Mutating a minibinder against UPF0102 protein FRAAL5785

The binder covers a surface formed by a helix near the N terminus of its target and two strands, joined by a loop, near the C terminus. The target is UPF0102 protein FRAAL5785 from Actinomycetes, and the binder is a 68-residue design with two helices. All structures are computed, and each effect on binding is a judgment drawn from a predicted interface rather than a measurement.

Target sequence: MAMRAKDALGRFGEEVASRHLAAGGAAILDRNWRCREGELDLVLRDGADLVFCEVKTRSGTRFGSAAEAVVGRKAARIRRLAARWLAEHPHAPSSVRFDVVLVSRPPVGPVRVEHLRGAF

Starting binder: DIMDDEFIIKTVADFAIELMEDLAEGLEDYEESEDEEEREEILEDIRDTAEVIREFLELFLEQAKEIQ

Backbone model:
Amino acid sequence: MAMRAKDALGRFGEEVASRHLAAGGAAILDRNWRCREGELDLVLRDGADLVFCEVKTRSGTRFGSAAEAVVGRKAARIRRLAARWLAEHPHAPSSVRFDVVLVSRPPVGPVRVEHLRGAF
Amino acid sequence: DIMDDEFIIKTVADFAIELMEDLAEGLEDYEESEDEEEREEILEDIRDTAEVIREFLELFLEQAKEIQ
């Protein structure tokens, strides 16, 4: 089983999300930042906002469903990781925001990208 | 929009290229290995990589329909 092949969809989704956000004017500050409690997918500056962005990559077509939400323990963990990231990096943002980017790979048709600002 | 379509197709192509390079490296590893169990594992990895390459080439063709 190829580890690189196994991870390819997730890596693709993260690259597409990163390029989409950068094209929209965001400055990417970190990718795949890790500590003992977990990982943050993307940390970015969007104007005056510091943004922690979770990237979700799906095969098939999905349209704005609640299944794409970051909720419960996952959301709480990401907020704790964000607090840790902030403790380790000198920052004074006007606000902190938590976003989701959905990258959909349907079996037919183009890749779709949806950016859910303030999703959690 | 047109901007998203263009960088997405480029990203699909970049990943397909990276995976093809991985496939070539796997073939070199297979040729160099003398351990039968390791050789079987390398062949399985090559097969998995080829399947993912096929998926990315299919994505490329679908994405290319959006470029006019």

Each mutant is built on, and compared with, the best design so far, called the incumbent. Target residues are always marked as such, and all others belong to the binder.

1. Problem: What does D48->W, in helix 2, do to binding? Solution: Predicted binding is stronger, and the mutant becomes the incumbent. The aspartate only grazes target A2 and A5, whereas tryptophan rests against target A5, so a nonpolar group may suit this spot better than a charge. Distant changes could also contribute: D1 and I2 engage the target's C-terminal segment, while Q63 loses its hydrogen bond to the target V111 backbone.

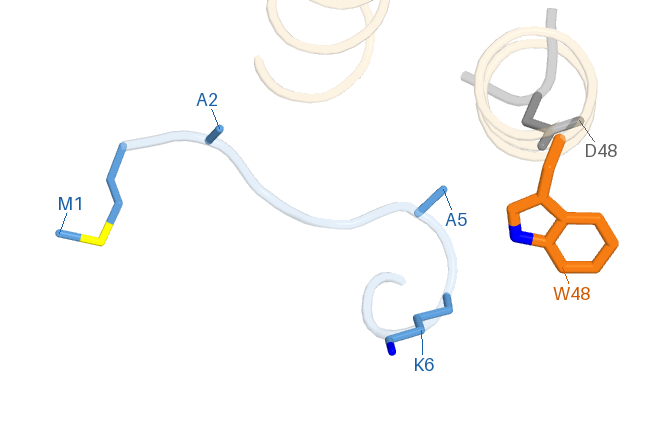
D48->W near target A2, A5 and K6, with the old side chain gray, the new one orange and target residues blue. In every panel, a dashed line is a polar contact in that particular model; the discussion ignores those that don't recur across predictions.

2. Problem: How does M3->F/L59->K, in the N-terminal loop and helix 2, fare? Solution: The modelled complex is weaker, so the incumbent stays. M3 lies against target V16, R19, H20 and V113, and L59 against target F12 and R105. The mutant docks differently, with F3 making no lasting contact and K59 reaching target L86 and A87. Disturbing these largely nonpolar contacts probably dislodges the binder, though neither mutation can be singled out.

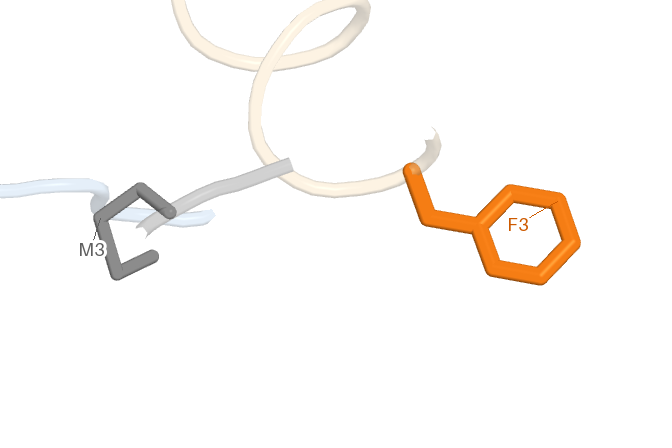
M3->F, with the earlier binder superimposed on the mutant and no target residue near enough to draw.

3. Problem: What follows from E18->G/Q63->E, one mutation in each helix? Solution: Predicted binding is far weaker, and both are discarded. In the incumbent, E18 touches target M3 and Q63 hydrogen-bonds to the target G109 backbone. The mutant cannot be placed reliably. Glycine removes a side chain and tends to loosen helices, while glutamate adds a charge, and either could contribute.

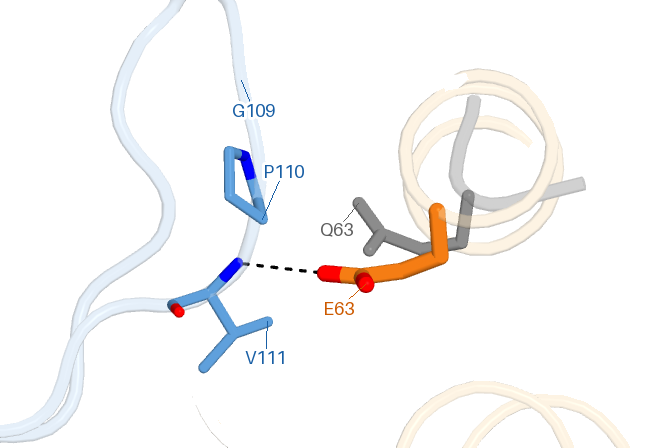
Q63->E beside target G109, P110 and V111.

4. Problem: Does reversing a helix 1 charge with D22->R matter? Solution: Predicted binding hardly moves, and the incumbent stays. D22 contacts target A2 and M3 and hydrogen-bonds to the latter's backbone, while arginine only brushes this region. These contacts seem dispensable, or are offset as L59 and E66 gain contact with target V111 and P110.

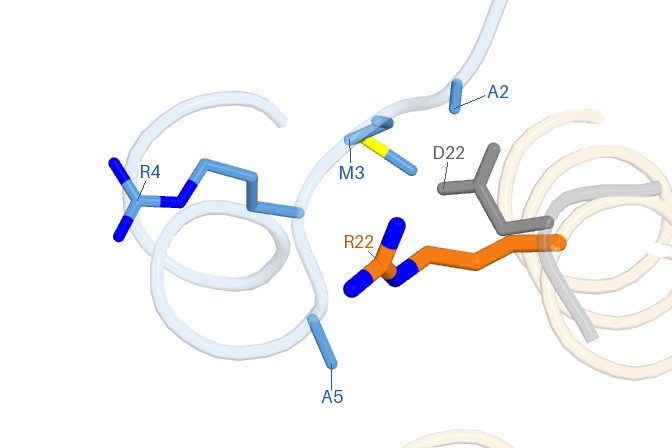
D22->R near target A2, M3, R4 and A5.

5. Problem: What does Q63->E do alone? Solution: It weakens predicted binding and is not kept. Q63 hydrogen-bonds to the target G109 backbone, but the mutant has no dependable placement, so the cause is uncertain and may be particular to this incumbent. The drop is smaller than in mutant 3, suggesting that E18->G adds harm there.

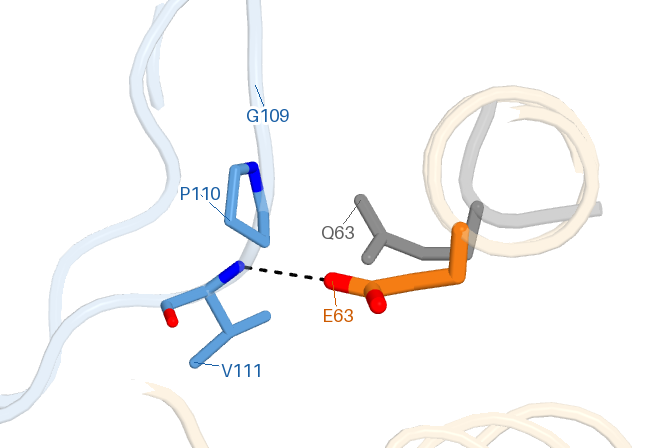
Q63->E alongside target G109, P110 and V111.

6. Problem: What is the effect of L59->A, in helix 2? Solution: Binding is predicted to be far weaker, so leucine stays. L59 fits against target F12 and R105, and with alanine no trustworthy docking emerges. A methyl group probably cannot fill the space between them. The lysine in mutant 2 is also consistent with a need for nonpolar bulk here.

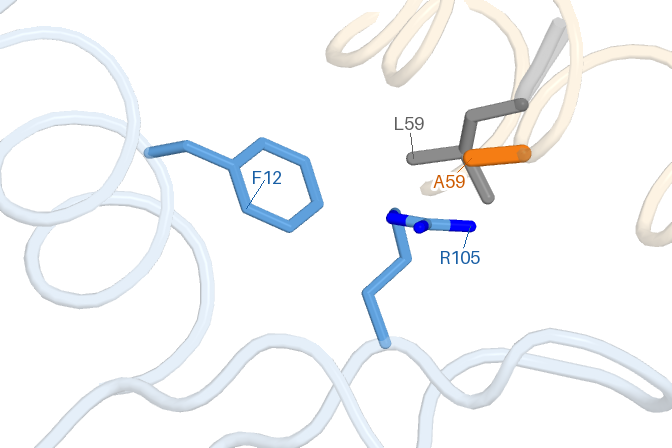
L59->A with target F12 and R105.

7. Problem: How does E62->L, late in helix 2, compare? Solution: The mutant is far weaker in predicted binding and is dropped. E62 leans on target V108 and hydrogen-bonds to the target G109 backbone, while the leucine version finds no reliable position. A loop's exposed backbone offers polar partners, which a hydrocarbon side chain presumably leaves unsatisfied.

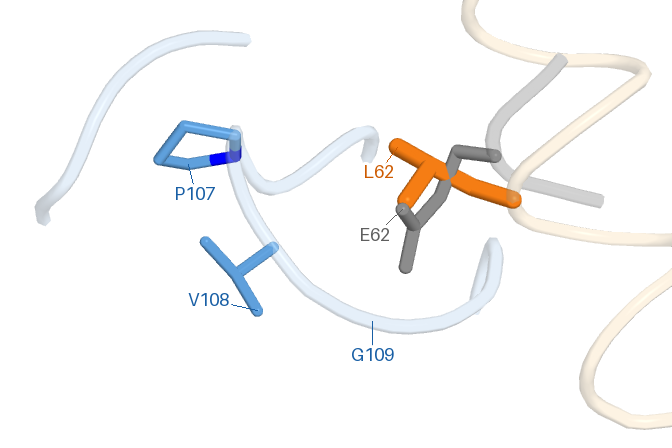
E62->L beside target P107, V108 and G109.

8. Problem: What happens with I8->V/E58->R, in helices 1 and 2? Solution: Predicted binding strengthens, making this the incumbent. V8 keeps the isoleucine's contact with target V111 but gives up target V16. E58 has no stable partner, whereas R58 lies along target P107 and hydrogen-bonds to the backbone of target P106 and P107, despite the nearby positive charge of target R105. Q63 also regains its bond to target V111, while D1 and I2 let go of the C-terminal segment. Arginine's long reach to backbone carbonyls is a plausible benefit, but the two mutations are not separated.

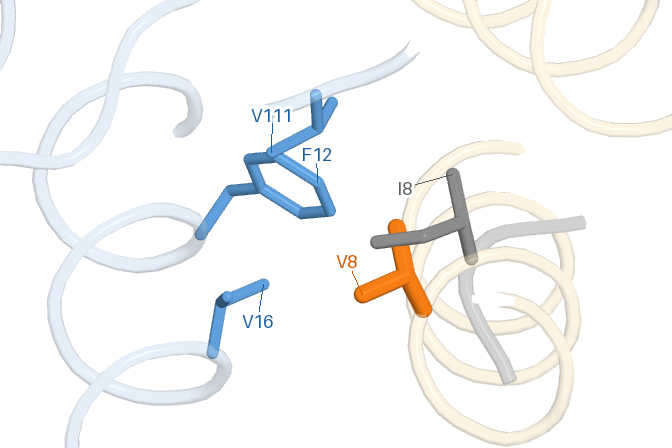
I8->V among target F12, V16 and V111.

9. Problem: What does W48->L do to the helix 2 position mutated earlier? Solution: The computed interaction is stronger, and leucine is carried forward. Tryptophan rests on target A5, yet leucine has no persistent target contact in this model, so local contacts do not explain the gain. Elsewhere M3 picks up target V16. Both replacements improve on aspartate, so shedding its charge or favoring the helix may count for more than size.

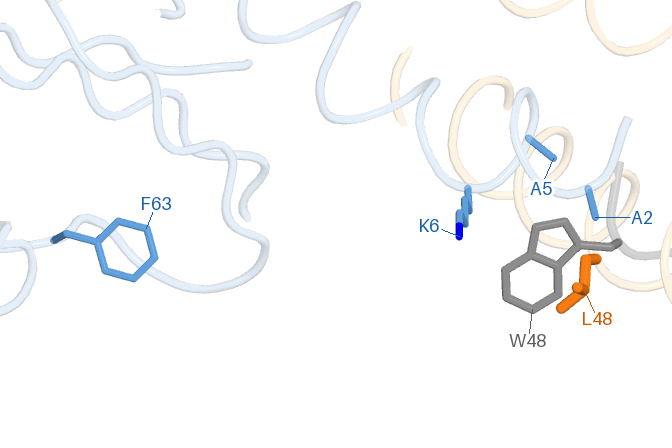
W48->L near target A2, A5, K6 and F63.

10. Problem: How does E62->M, in helix 2, perform? Solution: Predicted binding weakens, and glutamate stays. Methionine touches target V108 and G109 but loses the hydrogen bond to the target G109 backbone, and D4 loses its salt bridge to target R19. Together with mutant 7, this suggests that nonpolar contact cannot replace the polar bond.

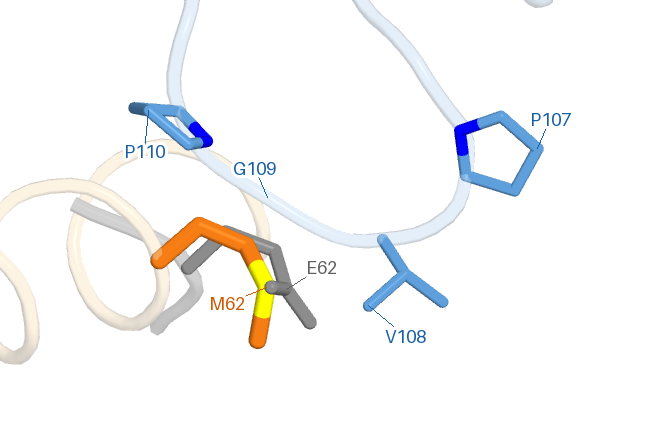
E62->M beside target P107, V108, G109 and P110.

11. Problem: Does shortening a helix 1 side chain with E25->D have an effect? Solution: The prediction for binding is essentially unchanged, and the incumbent stays. Neither residue holds a target contact, and the charge is conserved, which probably explains the tolerance.

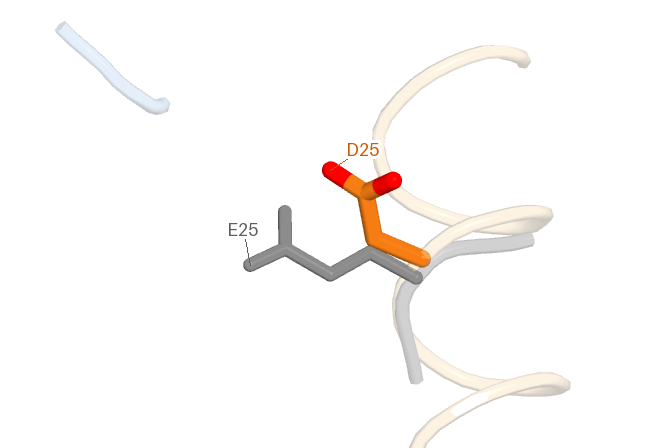
E25->D, with no target residue close enough to show.

12. Problem: What comes of D1->S/E55->Q, at the N terminus and in helix 2? Solution: Weaker binding is predicted, and neither mutation is kept. Position 1 trades a salt bridge with target R62 for a backbone hydrogen bond with target V113. E55 contacts target L9 and forms a salt bridge with target R105, whereas Q55 only skims them. The D4 bridge to target R19 also goes. Lost charge pairing is a likely cause, but this mutant cannot say which position matters.

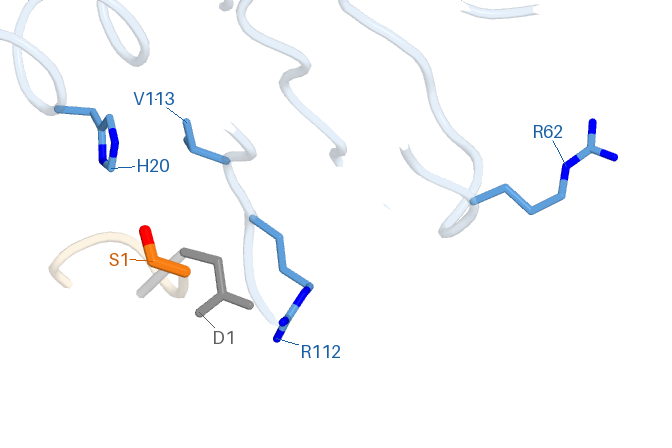
D1->S near target H20, R62, R112 and V113.

13. Problem: How does E21->D/D22->K, at neighbors in helix 1, fare? Solution: Predicted binding stays about level, leaving the incumbent in place. Position 21 has no regular partner either way. In this incumbent D22 forms a salt bridge with target R4, while K22 only grazes target M3 and A5. As in mutant 4, the negative charge appears unnecessary.

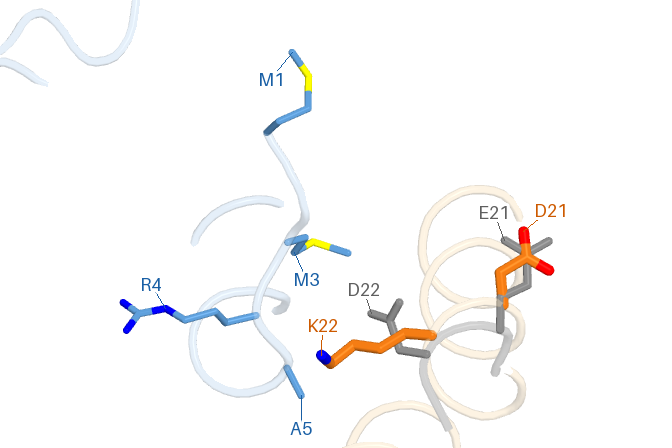
E21->D/D22->K with target M1, M3, R4 and A5.

14. Problem: What does D45->I/E62->M, both in helix 2, do? Solution: The pair gives weaker predicted binding and is set aside. I45 loses the aspartate's contact with target M1, and M62 keeps target V108 without the hydrogen bond to target G109. E62->M alone is already unfavorable, so it could account for the result, leaving the effect of D45->I unclear.

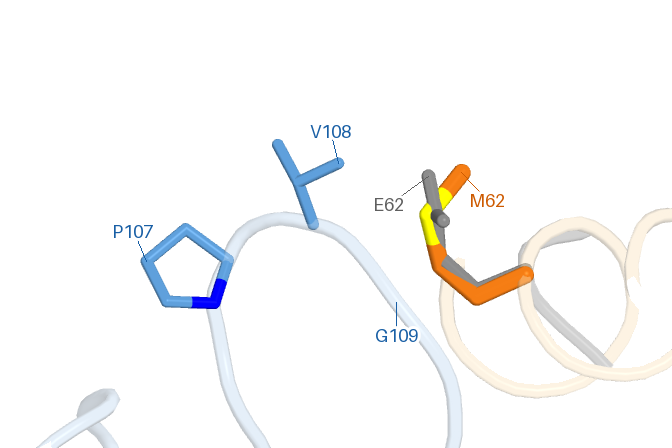
E62->M next to target P107, V108 and G109.

15. Problem: What is the effect of E36->P, early in helix 2? Solution: There is no appreciable change in predicted binding, and the incumbent stays. Neither side chain engages the target. Proline often disrupts helices but can fit their first turn, which may be why it is tolerated here.

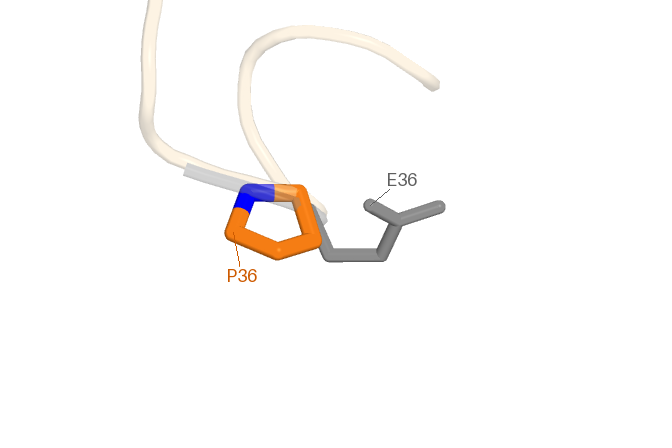
E36->P, with no target residue within drawing range.

16. Problem: How does D1->N/V12->A, at the N terminus and in helix 1, compare? Solution: Binding is computed to be stronger, and both mutations enter the incumbent. N1 hydrogen-bonds to the target V113 backbone in place of the salt bridge with target R62. V12 rests against target F12, which A12 only just reaches, and F7 gains target E15. The new bond may secure the terminus, or alanine may let the helix settle, but neither mutation is isolated.

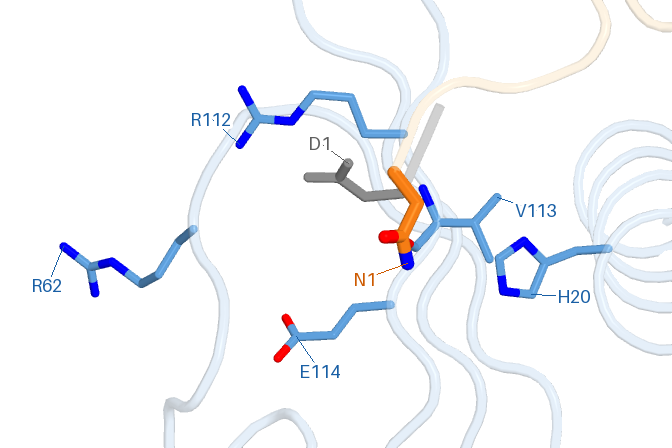
D1->N near target H20, R62, R112, V113 and E114.

17. Problem: What does Q63->E do in the present incumbent? Solution: This time predicted binding is about the same, and glutamine stays. Both residues lie against target P110 and hydrogen-bond to the target V111 backbone. In mutant 5, the glutamine being replaced bonds to target G109 instead. The mutation's cost therefore seems to depend on how the rest of the binder meets this loop.

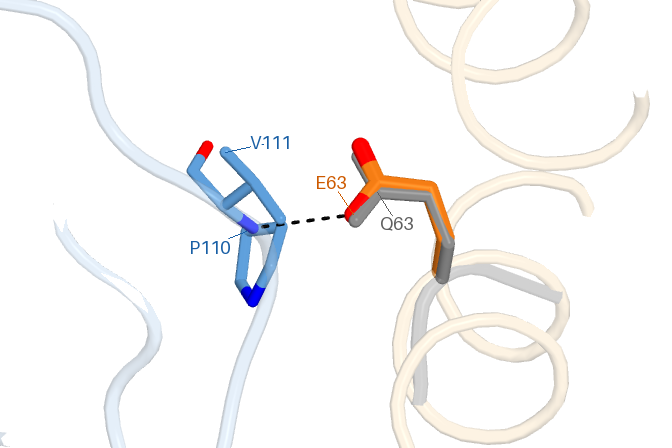
Q63->E with target P110 and V111.

18. Problem: What does E55->Q, in helix 2, do alone? Solution: Predicted binding is weaker, so the mutation is dropped. The neutral amide loses the salt bridge with target R105 and most of the contact with target L9. R58 also loses its hydrogen bonds to target P106 and P107, and new contacts at the binder's N terminus do not compensate. The negative charge may both hold target R105 and let R58 sit nearby. This mutation could also explain mutant 12.

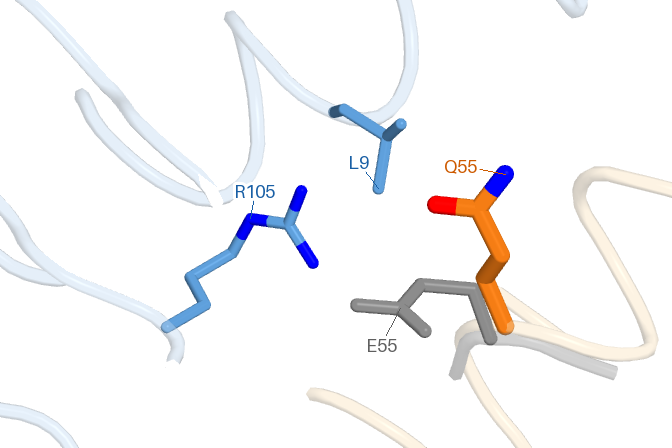
E55->Q with target L9 and R105.

19. Problem: Does I2->N, in the N-terminal loop, change anything? Solution: Predicted binding holds steady, and the incumbent is retained. Neither residue keeps a contact with the target, so a nonpolar side chain seems unnecessary here.

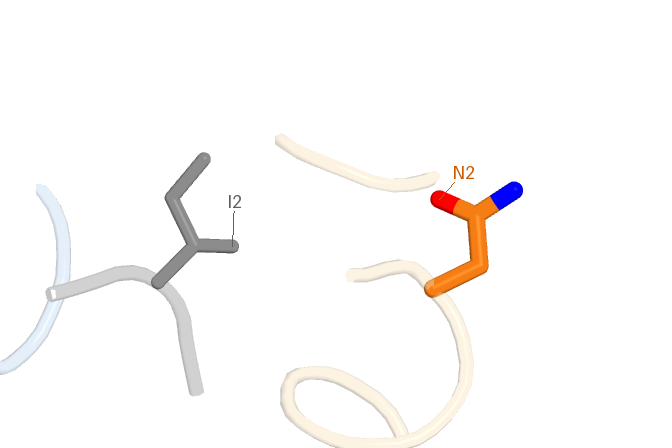
I2->N, with the earlier binder overlaid on the mutant and no target residue near enough to draw.

The best design overall is mutant 16, which carries D1->N/I8->V/V12->A/D48->L/E58->R relative to the start. Its predicted binding is far stronger than the starting binder's, and its interface is modelled with confidence.

Final binder: NIMDDEFVIKTAADFAIELMEDLAEGLEDYEESEDEEEREEILEDIRLTAEVIREFLRLFLEQAKEIQ

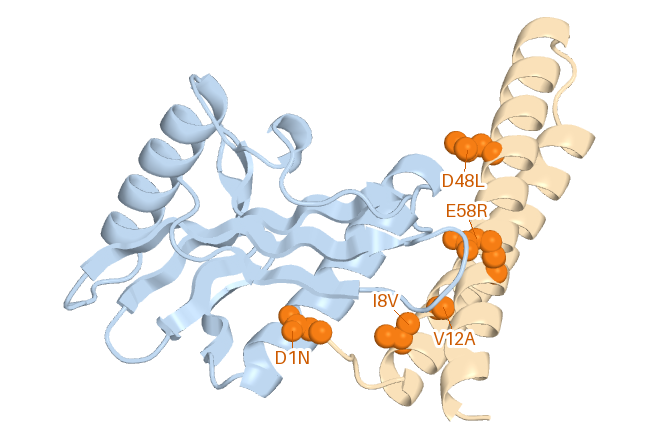
The whole final complex, with the target pale blue, the binder pale orange and side chains that differ from the start as orange spheres.

The predictions favor a nonpolar core against the target's helix. L59 needs its bulk beside target F12 and R105. F15 and F56 also cover target F12, and M3 lies against target V16, R19, H20 and V113, though none of these is mutated alone. At position 48, which touches target A5 in the final model, leucine is preferred to tryptophan, and tryptophan to aspartate.

Along the target's C-terminal strands and loop, the predictions favor polar partners: E55 for the charge of target R105, and E62 for the target G109 backbone. R58 and N1 add backbone hydrogen bonds, although each arrives with another mutation, V8 and A12 respectively. Glutamine is the safer choice at 63, since glutamate is tolerated only in the later background. Positions 2, 21, 22, 25 and 36 accept the changes tried. The predictions argue against shrinking L59, neutralizing E55 or making position 62 nonpolar, and probably against glycine at 18.